# An antibody against a grass HMA domain, round by round

Our target is a heavy-metal-associated (HMA) domain protein from the grass family, possibly just one domain of it. The site spans a run of strand residues, the neighboring helical surface and loops near both ends of the chain. Our binder is an antibody Fv.

Target: MSDKFYRMTVRMSIDCNGCYKRIRRVLLQMQEDLDSHLIDRKQQRVSVCGAFVPQDVAIKLRNKANRRVEILEIKEIDAGDGHRP

Starting design: VH: QVQLVQSGAEVKETGESLNISCKVSGNSSTSLNISWVRQMPGNGLEWMGRIKAKQSFINYRPSFQGHVTISADKSTSTAYLQWRSLKASDTAMYYCARSSQIPVSPDFEHYVLDIWGQGTMVTVSS VL: EIVMTQSPLTLPVTPGAPASISCRSSQSVVGLGGLSNLDWYLQKPGQSPQLLIYLASFRFSGVPDRFSGSGSGTDFTLKISRVEAEDVGVYYCMQRLPTRDFGQGTRLEIK

Predicted structure:
Amino acid sequence: MSDKFYRMTVRMSIDCNGCYKRIRRVLLQMQEDLDSHLIDRKQQRVSVCGAFVPQDVAIKLRNKANRRVEILEIKEIDAGDGHRP
Amino acid sequence: QVQLVQSGAEVKETGESLNISCKVSGNSSTSLNISWVRQMPGNGLEWMGRIKAKQSFINYRPSFQGHVTISADKSTSTAYLQWRSLKASDTAMYYCARSSQIPVSPDFEHYVLDIWGQGTMVTVSS
Amino acid sequence: EIVMTQSPLTLPVTPGAPASISCRSSQSVVGLGGLSNLDWYLQKPGQSPQLLIYLASFRFSGVPDRFSGSGSGTDFTLKISRVEAEDVGVYYCMQRLPTRDFGQGTRLEIK
């Protein structure tokens, strides 16, 4: 489990209603690390936020949605706390 | 109607262990996605951590990691907050709250703390 | 950790008057879709907190329309158009990227 918080955007083909519904279902089932998701059908992009390992989420999307996943952006969101015992 | 019912108030001494509970009642299919929030006397709210029991996922605020343990029992739909050795500074009201995904639009999901338990007052004397 | 600063900390209001509570974050809380990950909660005396507003401006189910939220990025406002006696309590903003941080609270009082 990652202690880092990420925003990741991927490109995925979302060219039919069935494809869209499958991608949406897969994202809803990935609640373990996701705090939010956004599907942009027009630009064929999916964005996710949460505490996860970006590569693991991308692989899970590819396998469960049976579609190529291209990572466009990964942004680490700084914790900035510094409280470590 | 979904409700979060917490265990009763506790009066303890420093160094003792404690396990308080938060039971989800009112349906059989609710995801056990529970956050714990501390409110020290006269102070504001402080998020401690959360558990997604079905996914075996636990996330702590760093300042609480190692001091408390968050766990759950899926068969009883109950989340737990545990101390192995209480400190006087653990005196506080403790709430559990359910995290639910709310569709902002068909394409956008967001999580919120939509249902809260009644609170468990924990008093630790030195 | 993102520091959430509320003002005022105590807000005495005449019944029926408007109220405005400010919340400022030490860093931008903008998330997906350009929306700000900023929620507002109310804790009435002797009660558990309850959700009022999520994503800066969306009212949660059952919340009266006299409550409204606005702002983006680092600067947020909760407004009550006409304060009622039942609105008494402590209002908290909360952000959740990457930690979950509450503001220190604003106590709304009837004067």

Every structure and binding effect here comes from computation, not measurement. Numbering is sequential along each chain, rather than by an antibody scheme. Binder residues are labeled heavy or light; the rest are the target's. Each round mutates the incumbent, our best design so far.

## Light CDR3 and the target's chain ends

We begin with heavy F57Y + light P98L, which, per the prediction, appears to be neutral. In heavy CDR2, the tyrosine keeps the phenylalanine's contact with A51 and adds M1 and S2. In light CDR3, the proline lay against F5, I77, D78 and A79, while leucine reaches only I77 and A79. The starting design stays.

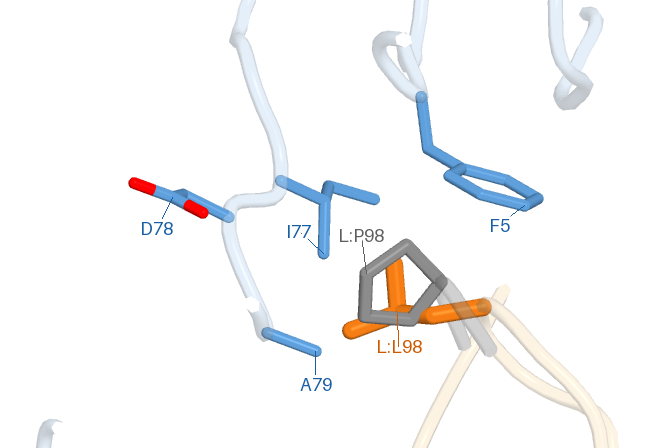
Light P98L beside target F5, I77, D78 and A79, with the old side chain gray, the new one orange and the target blue. In every panel, a dashed line is a polar contact in that particular model; a bond that most other predictions lack is treated as absent in the text.

Round two tries light P98F alone, and its predicted class is affinity-neutral. The ring rests on I77 and D78 but gives up F5 and A79, and again light L97 loses F5. Extra hydrophobic bulk seems to buy nothing here, so proline remains.

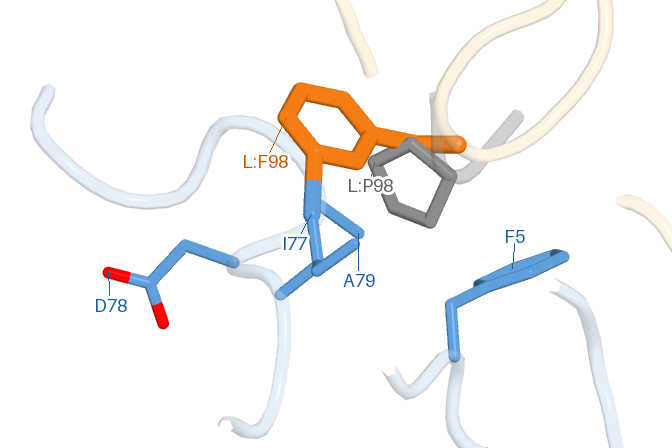
Light P98F with target F5, I77, D78 and A79.

## Heavy CDR3 along the strand

With heavy E109S + Y111R, predicted binding improves. Serine surrenders the glutamate's salt bridge to R24 and its contact with L28, but preserves backbone pairing with H37. Where tyrosine only grazed D35, arginine forms a salt bridge and pairs backbones with it, also hydrogen-bonding to the backbone of Q31 and L34. A long cation plausibly suits this acidic patch, though we cannot divide the credit. The pair becomes the incumbent.

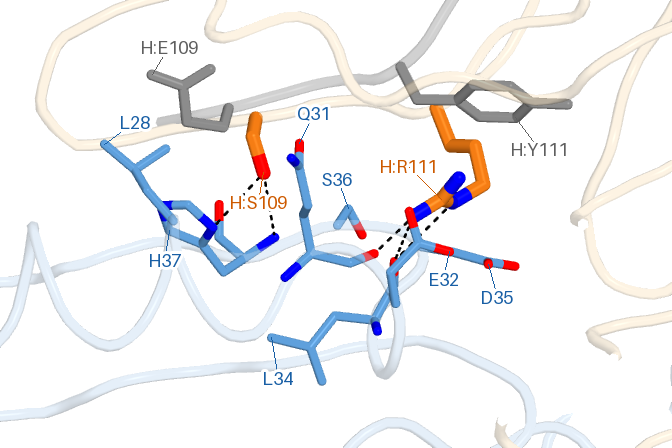
Heavy E109S + Y111R with target L28, Q31, E32, L34, D35, S36 and H37.

Heavy K52Q + D107E is expected to leave binding as is. In heavy CDR2, glutamine swaps the lysine's hydrogen bonds to the D33 and A51 backbone for one to the E32 backbone. Glutamate loses the aspartate's hydrogen bond to Y20, yet still touches Y20 and I39 and pairs with the I39 backbone. That Y20 bond looks dispensable. Neither mutation is kept.

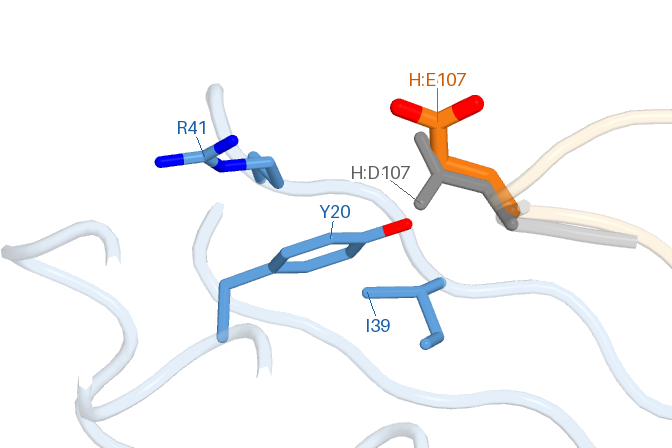
Heavy D107E with target Y20, I39 and R41.

The bottom line on heavy D107P + F108Y is poorer predicted binding. Proline retains the backbone bond to I39, but leaves Y20 and leans toward L38. Tyrosine sits on L38 as phenylalanine did, adding a backbone bond to R24. Perhaps proline constrains the loop awkwardly, or the hydroxyl is unwelcome; the contacts don't settle it. We keep the incumbent.

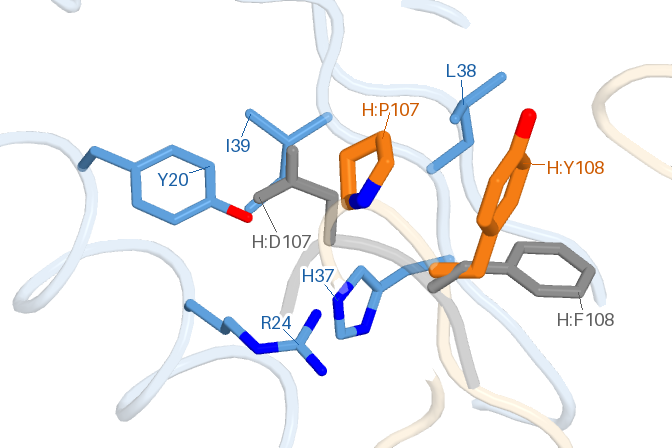
Heavy D107P + F108Y with target Y20, R24, H37, L38 and I39.

## Heavy CDR2 and light CDR1

Given heavy F57Y, now on its own, the model expects unaltered binding. Phenylalanine touches S2, A51 and F52 in this incumbent; tyrosine touches D3 and A51. Heavy R111 also loses its salt bridge to D35. Either ring seems adequate beside A51, and phenylalanine stays.

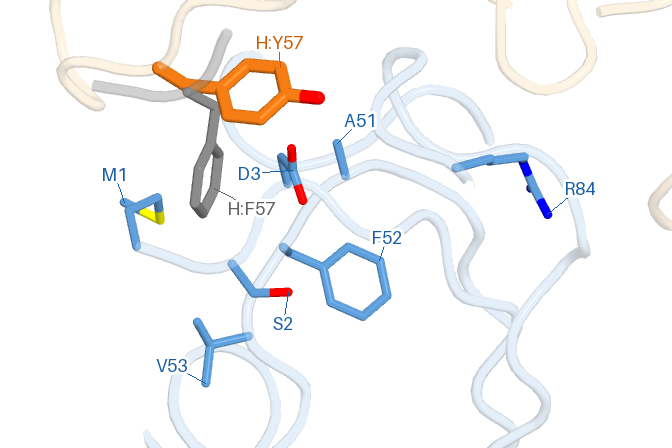
Heavy F57Y with target M1, S2, D3, A51, F52, V53 and R84.

In round seven, heavy Q55Y + I58T appears neutral in the calculation. Tyrosine trades the glutamine's bond to the E32 backbone for hydrogen bonds to D33 and K60, lying against E32 and D33. Threonine loses the isoleucine's backbone pairing with H83 and merely brushes D3. Gains and losses may cancel, and the pair is set aside.

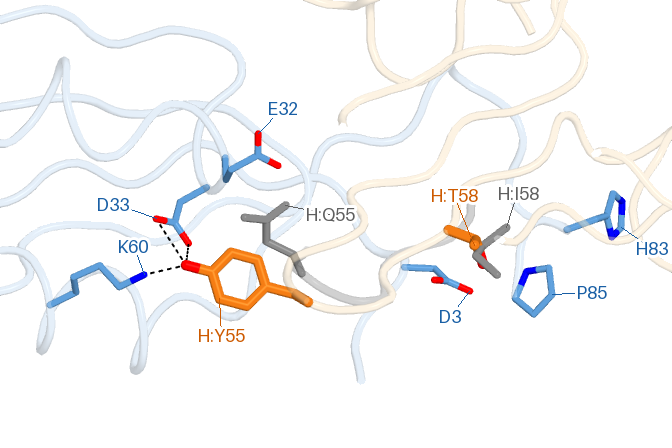
Heavy Q55Y + I58T with target D3, E32, D33, K60, H83 and P85.

We class heavy K52T + light L32I as affinity-neutral, again by prediction. The short threonine drops the lysine's bonds to the D33 and A51 backbone. Light L32, in CDR1, nestles on the strands among R7, S36, H37, L38, S47, V48 and C49; isoleucine keeps all but V48 and C49. The site apparently tolerates a reshaped hydrocarbon, but the incumbent stands.

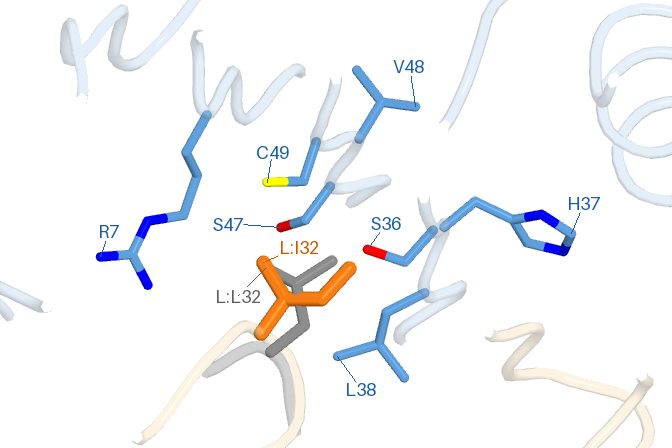
Light L32I with target R7, S36, H37, L38, S47, V48 and C49.

With light L32V + R100I, modelled binding holds. Valine reaches only R7 and L38. In light CDR3, the arginine hardly met F5 and D35, and isoleucine makes no lasting contact. Heavy R50 loses its salt bridge to D35, while light L97 picks up F5 and D35. That so much lost contact costs so little is unexplained. We carry neither forward.

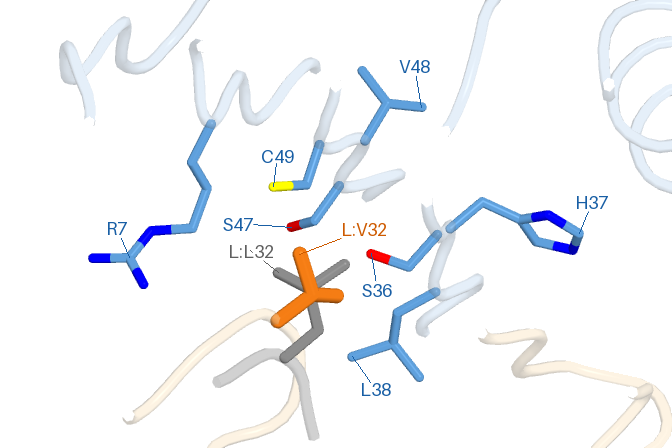
Light L32V with target R7, S36, H37, L38, S47, V48 and C49.

Heavy K52R + P106E is expected to leave binding where it is. Arginine keeps the lysine's backbone partners, adds that of E32, and lies along E32 and D33. In heavy CDR3, proline skimmed Y20 and R24, whereas glutamate bonds to both through its backbone. Extra hydrogen bonds need not pay, perhaps because they replace bonds to water. The incumbent remains.

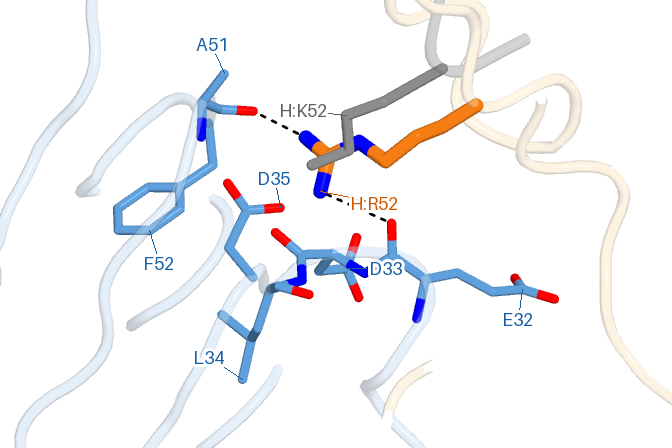
Heavy K52R with target E32, D33, L34, D35, A51 and F52.

## The acidic patch and the strand face

The bottom line on heavy H110Q is improved predicted binding. This CDR3 histidine made only glancing contact with D35 and S36; glutamine settles against S36. Elsewhere, light L97 regains F5, while heavy K52 loses its bond to A51. The mutation comes alone, so it earns the credit, and a flexible amide may simply fit better than a rigid ring. It joins the incumbent.

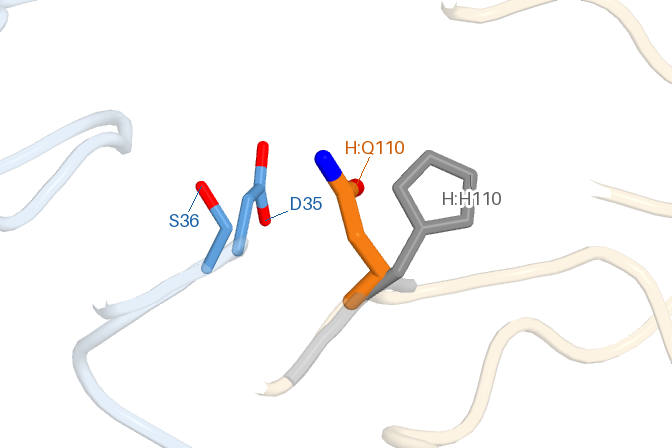
Heavy H110Q with target D35 and S36.

Given heavy Q55R + Q101P, the model expects improved binding. Arginine exchanges the glutamine's bond to the E32 backbone for a salt bridge with D33, despite the like charge of K60 nearby. Proline keeps contact with Q31, loses a bond to the L34 backbone, and may stiffen heavy CDR3. Heavy N59 gains a bond to the D3 backbone, while heavy R111 loses its D35 salt bridge. Either mutation could be responsible, and both go forward.

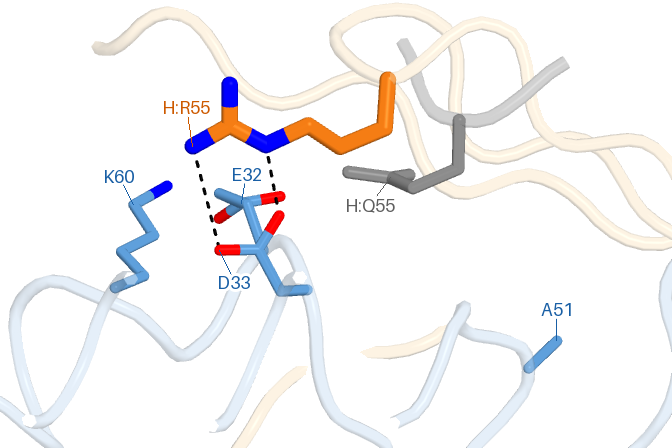
Heavy Q55R with target E32, D33, A51 and K60.

Per the prediction, heavy N59T + light L32Q appears to compromise binding. Threonine gives up the CDR2 asparagine's bond to D3 and its contact with F5. Glutamine replaces the leucine's broad packing with hydrogen bonds to S36 and S47 and contact with C49. Burying a polar group there may be costly, though either mutation could be at fault. Both are dropped.

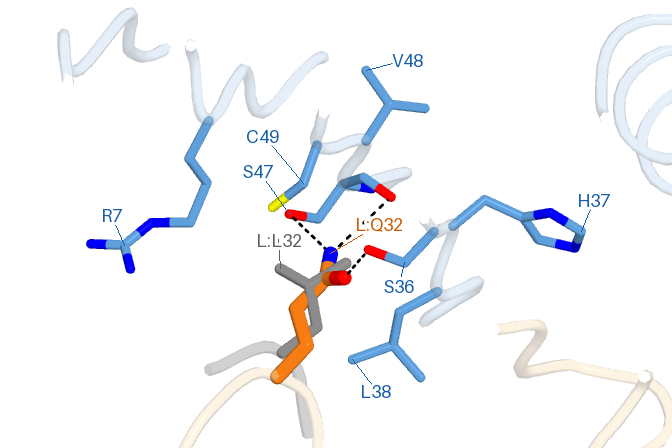
Light L32Q with target R7, S36, H37, L38, S47, V48 and C49.

For heavy K54R + light L32H, the computed classification is affinity-reducing. The CDR2 lysine rested on E32; arginine forms a salt bridge with D33 but approaches K60. Histidine retains all the leucine's neighbors and adds hydrogen bonds to S36 and S47. Since even the small valine was tolerated, polarity looks a likelier problem than lost packing, although neither polar replacement was tested alone. The incumbent survives.

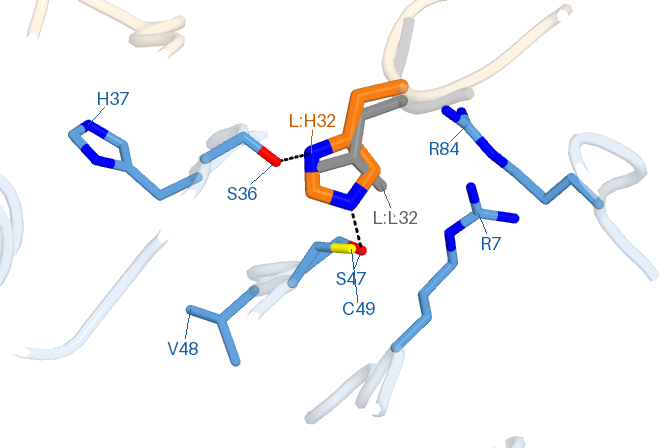
Light L32H with target R7, S36, H37, S47, V48, C49 and R84.

With heavy K52N + light R100Y, predicted binding improves. Asparagine bonds to the backbone of E32 instead of D33. Neither residue at light 100 holds a steady target contact. Light L97 recovers F5, and heavy N59 loses D3 and F5. The contacts do not explain the gain, especially as glutamine at heavy 52 made the same bond in a neutral round. We adopt both mutations.

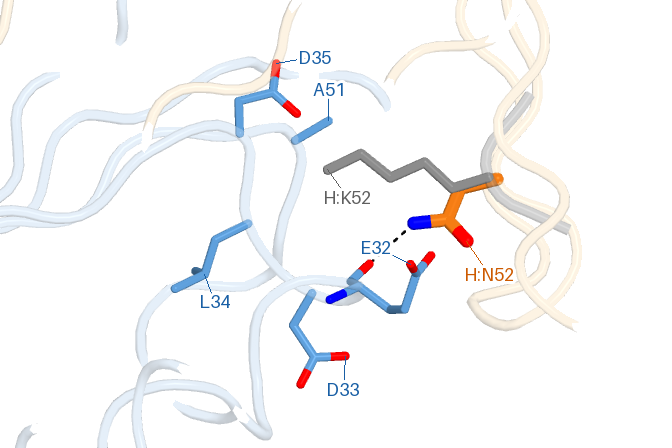
Heavy K52N with target E32, D33, L34, D35 and A51.

## The light-chain rim

Light L97Q is expected to leave binding unchanged. Glutamine lies against F5 just as leucine did, suggesting that this CDR3 position tolerates polarity. Meanwhile, heavy R55 shifts its salt bridge from D33 to D3, and heavy K54 takes up D33. Leucine stays.

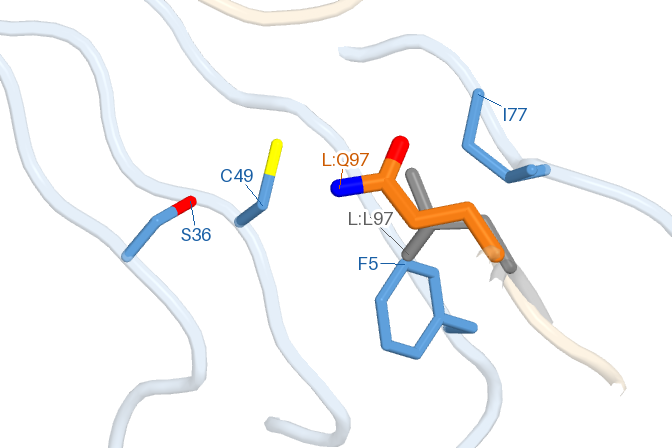
Light L97Q with target F5, S36, C49 and I77.

The bottom line on light V30Q is that predicted binding is unaffected. The CDR1 valine scarcely reached R7, and glutamine finds no stable partner, so the position seems peripheral. We retain valine.

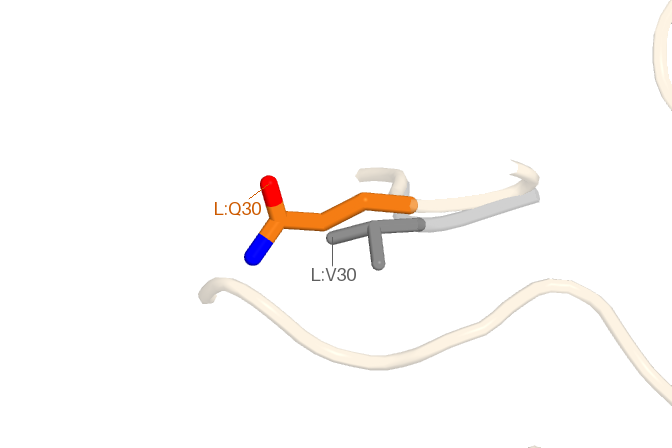
Light V30Q, with no target residue near enough to be drawn.

## The whole interface

The best design carries heavy K52N + Q55R + Q101P + E109S + H110Q + Y111R, with light R100Y. It is predicted to bind far better than the start, and its interface is modelled with confidence.

Final design: VH: QVQLVQSGAEVKETGESLNISCKVSGNSSTSLNISWVRQMPGNGLEWMGRINAKRSFINYRPSFQGHVTISADKSTSTAYLQWRSLKASDTAMYYCARSSPIPVSPDFSQRVLDIWGQGTMVTVSS VL: EIVMTQSPLTLPVTPGAPASISCRSSQSVVGLGGLSNLDWYLQKPGQSPQLLIYLASFRFSGVPDRFSGSGSGTDFTLKISRVEAEDVGVYYCMQRLPTYDFGQGTRLEIK

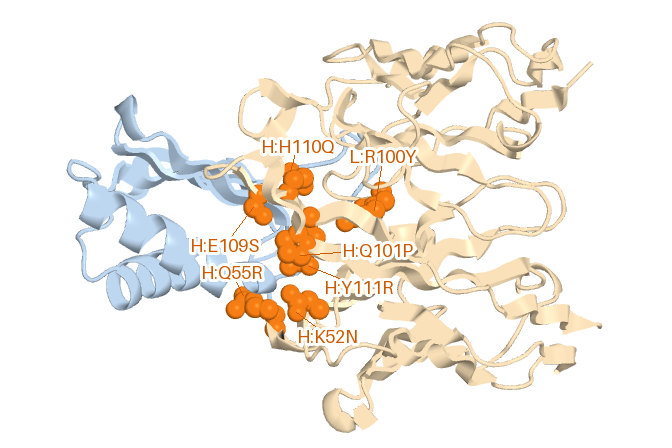
The final complex, with the target pale blue, the binder pale orange and the side chains that differ from the start as orange spheres.

So what does this target want? The predictions favor a heavy CDR3 that pairs backbones with D35, H37 and I39, through heavy R111, S109 and D107. Heavy F108 supplies a ring against L38, and glutamine is preferred to histidine at heavy 110, beside S36.

At the acidic patch, they favor designs with well-placed arginines: heavy R50 meets D35, heavy R55 meets D33, and heavy R111 ends up in a salt bridge with E32. Heavy P101 rests on Q31 and heavy N52 bonds to the E32 backbone. Most of these arrived in paired mutations, so their individual worth is uncertain, and further arginines at heavy 52 or 54 came with no predicted gain.

On the strand face, the predictions favor an aliphatic side chain at light 32, with leucine covering more than isoleucine or valine. Either aromatic tested serves at heavy 57, and proline suffices at light 98. They argue against polar residues at light 32 and against combining proline at heavy 107 with tyrosine at heavy 108. Above all, avoid judging a mutation by its new hydrogen bonds alone, since these appear in favored and disfavored designs alike.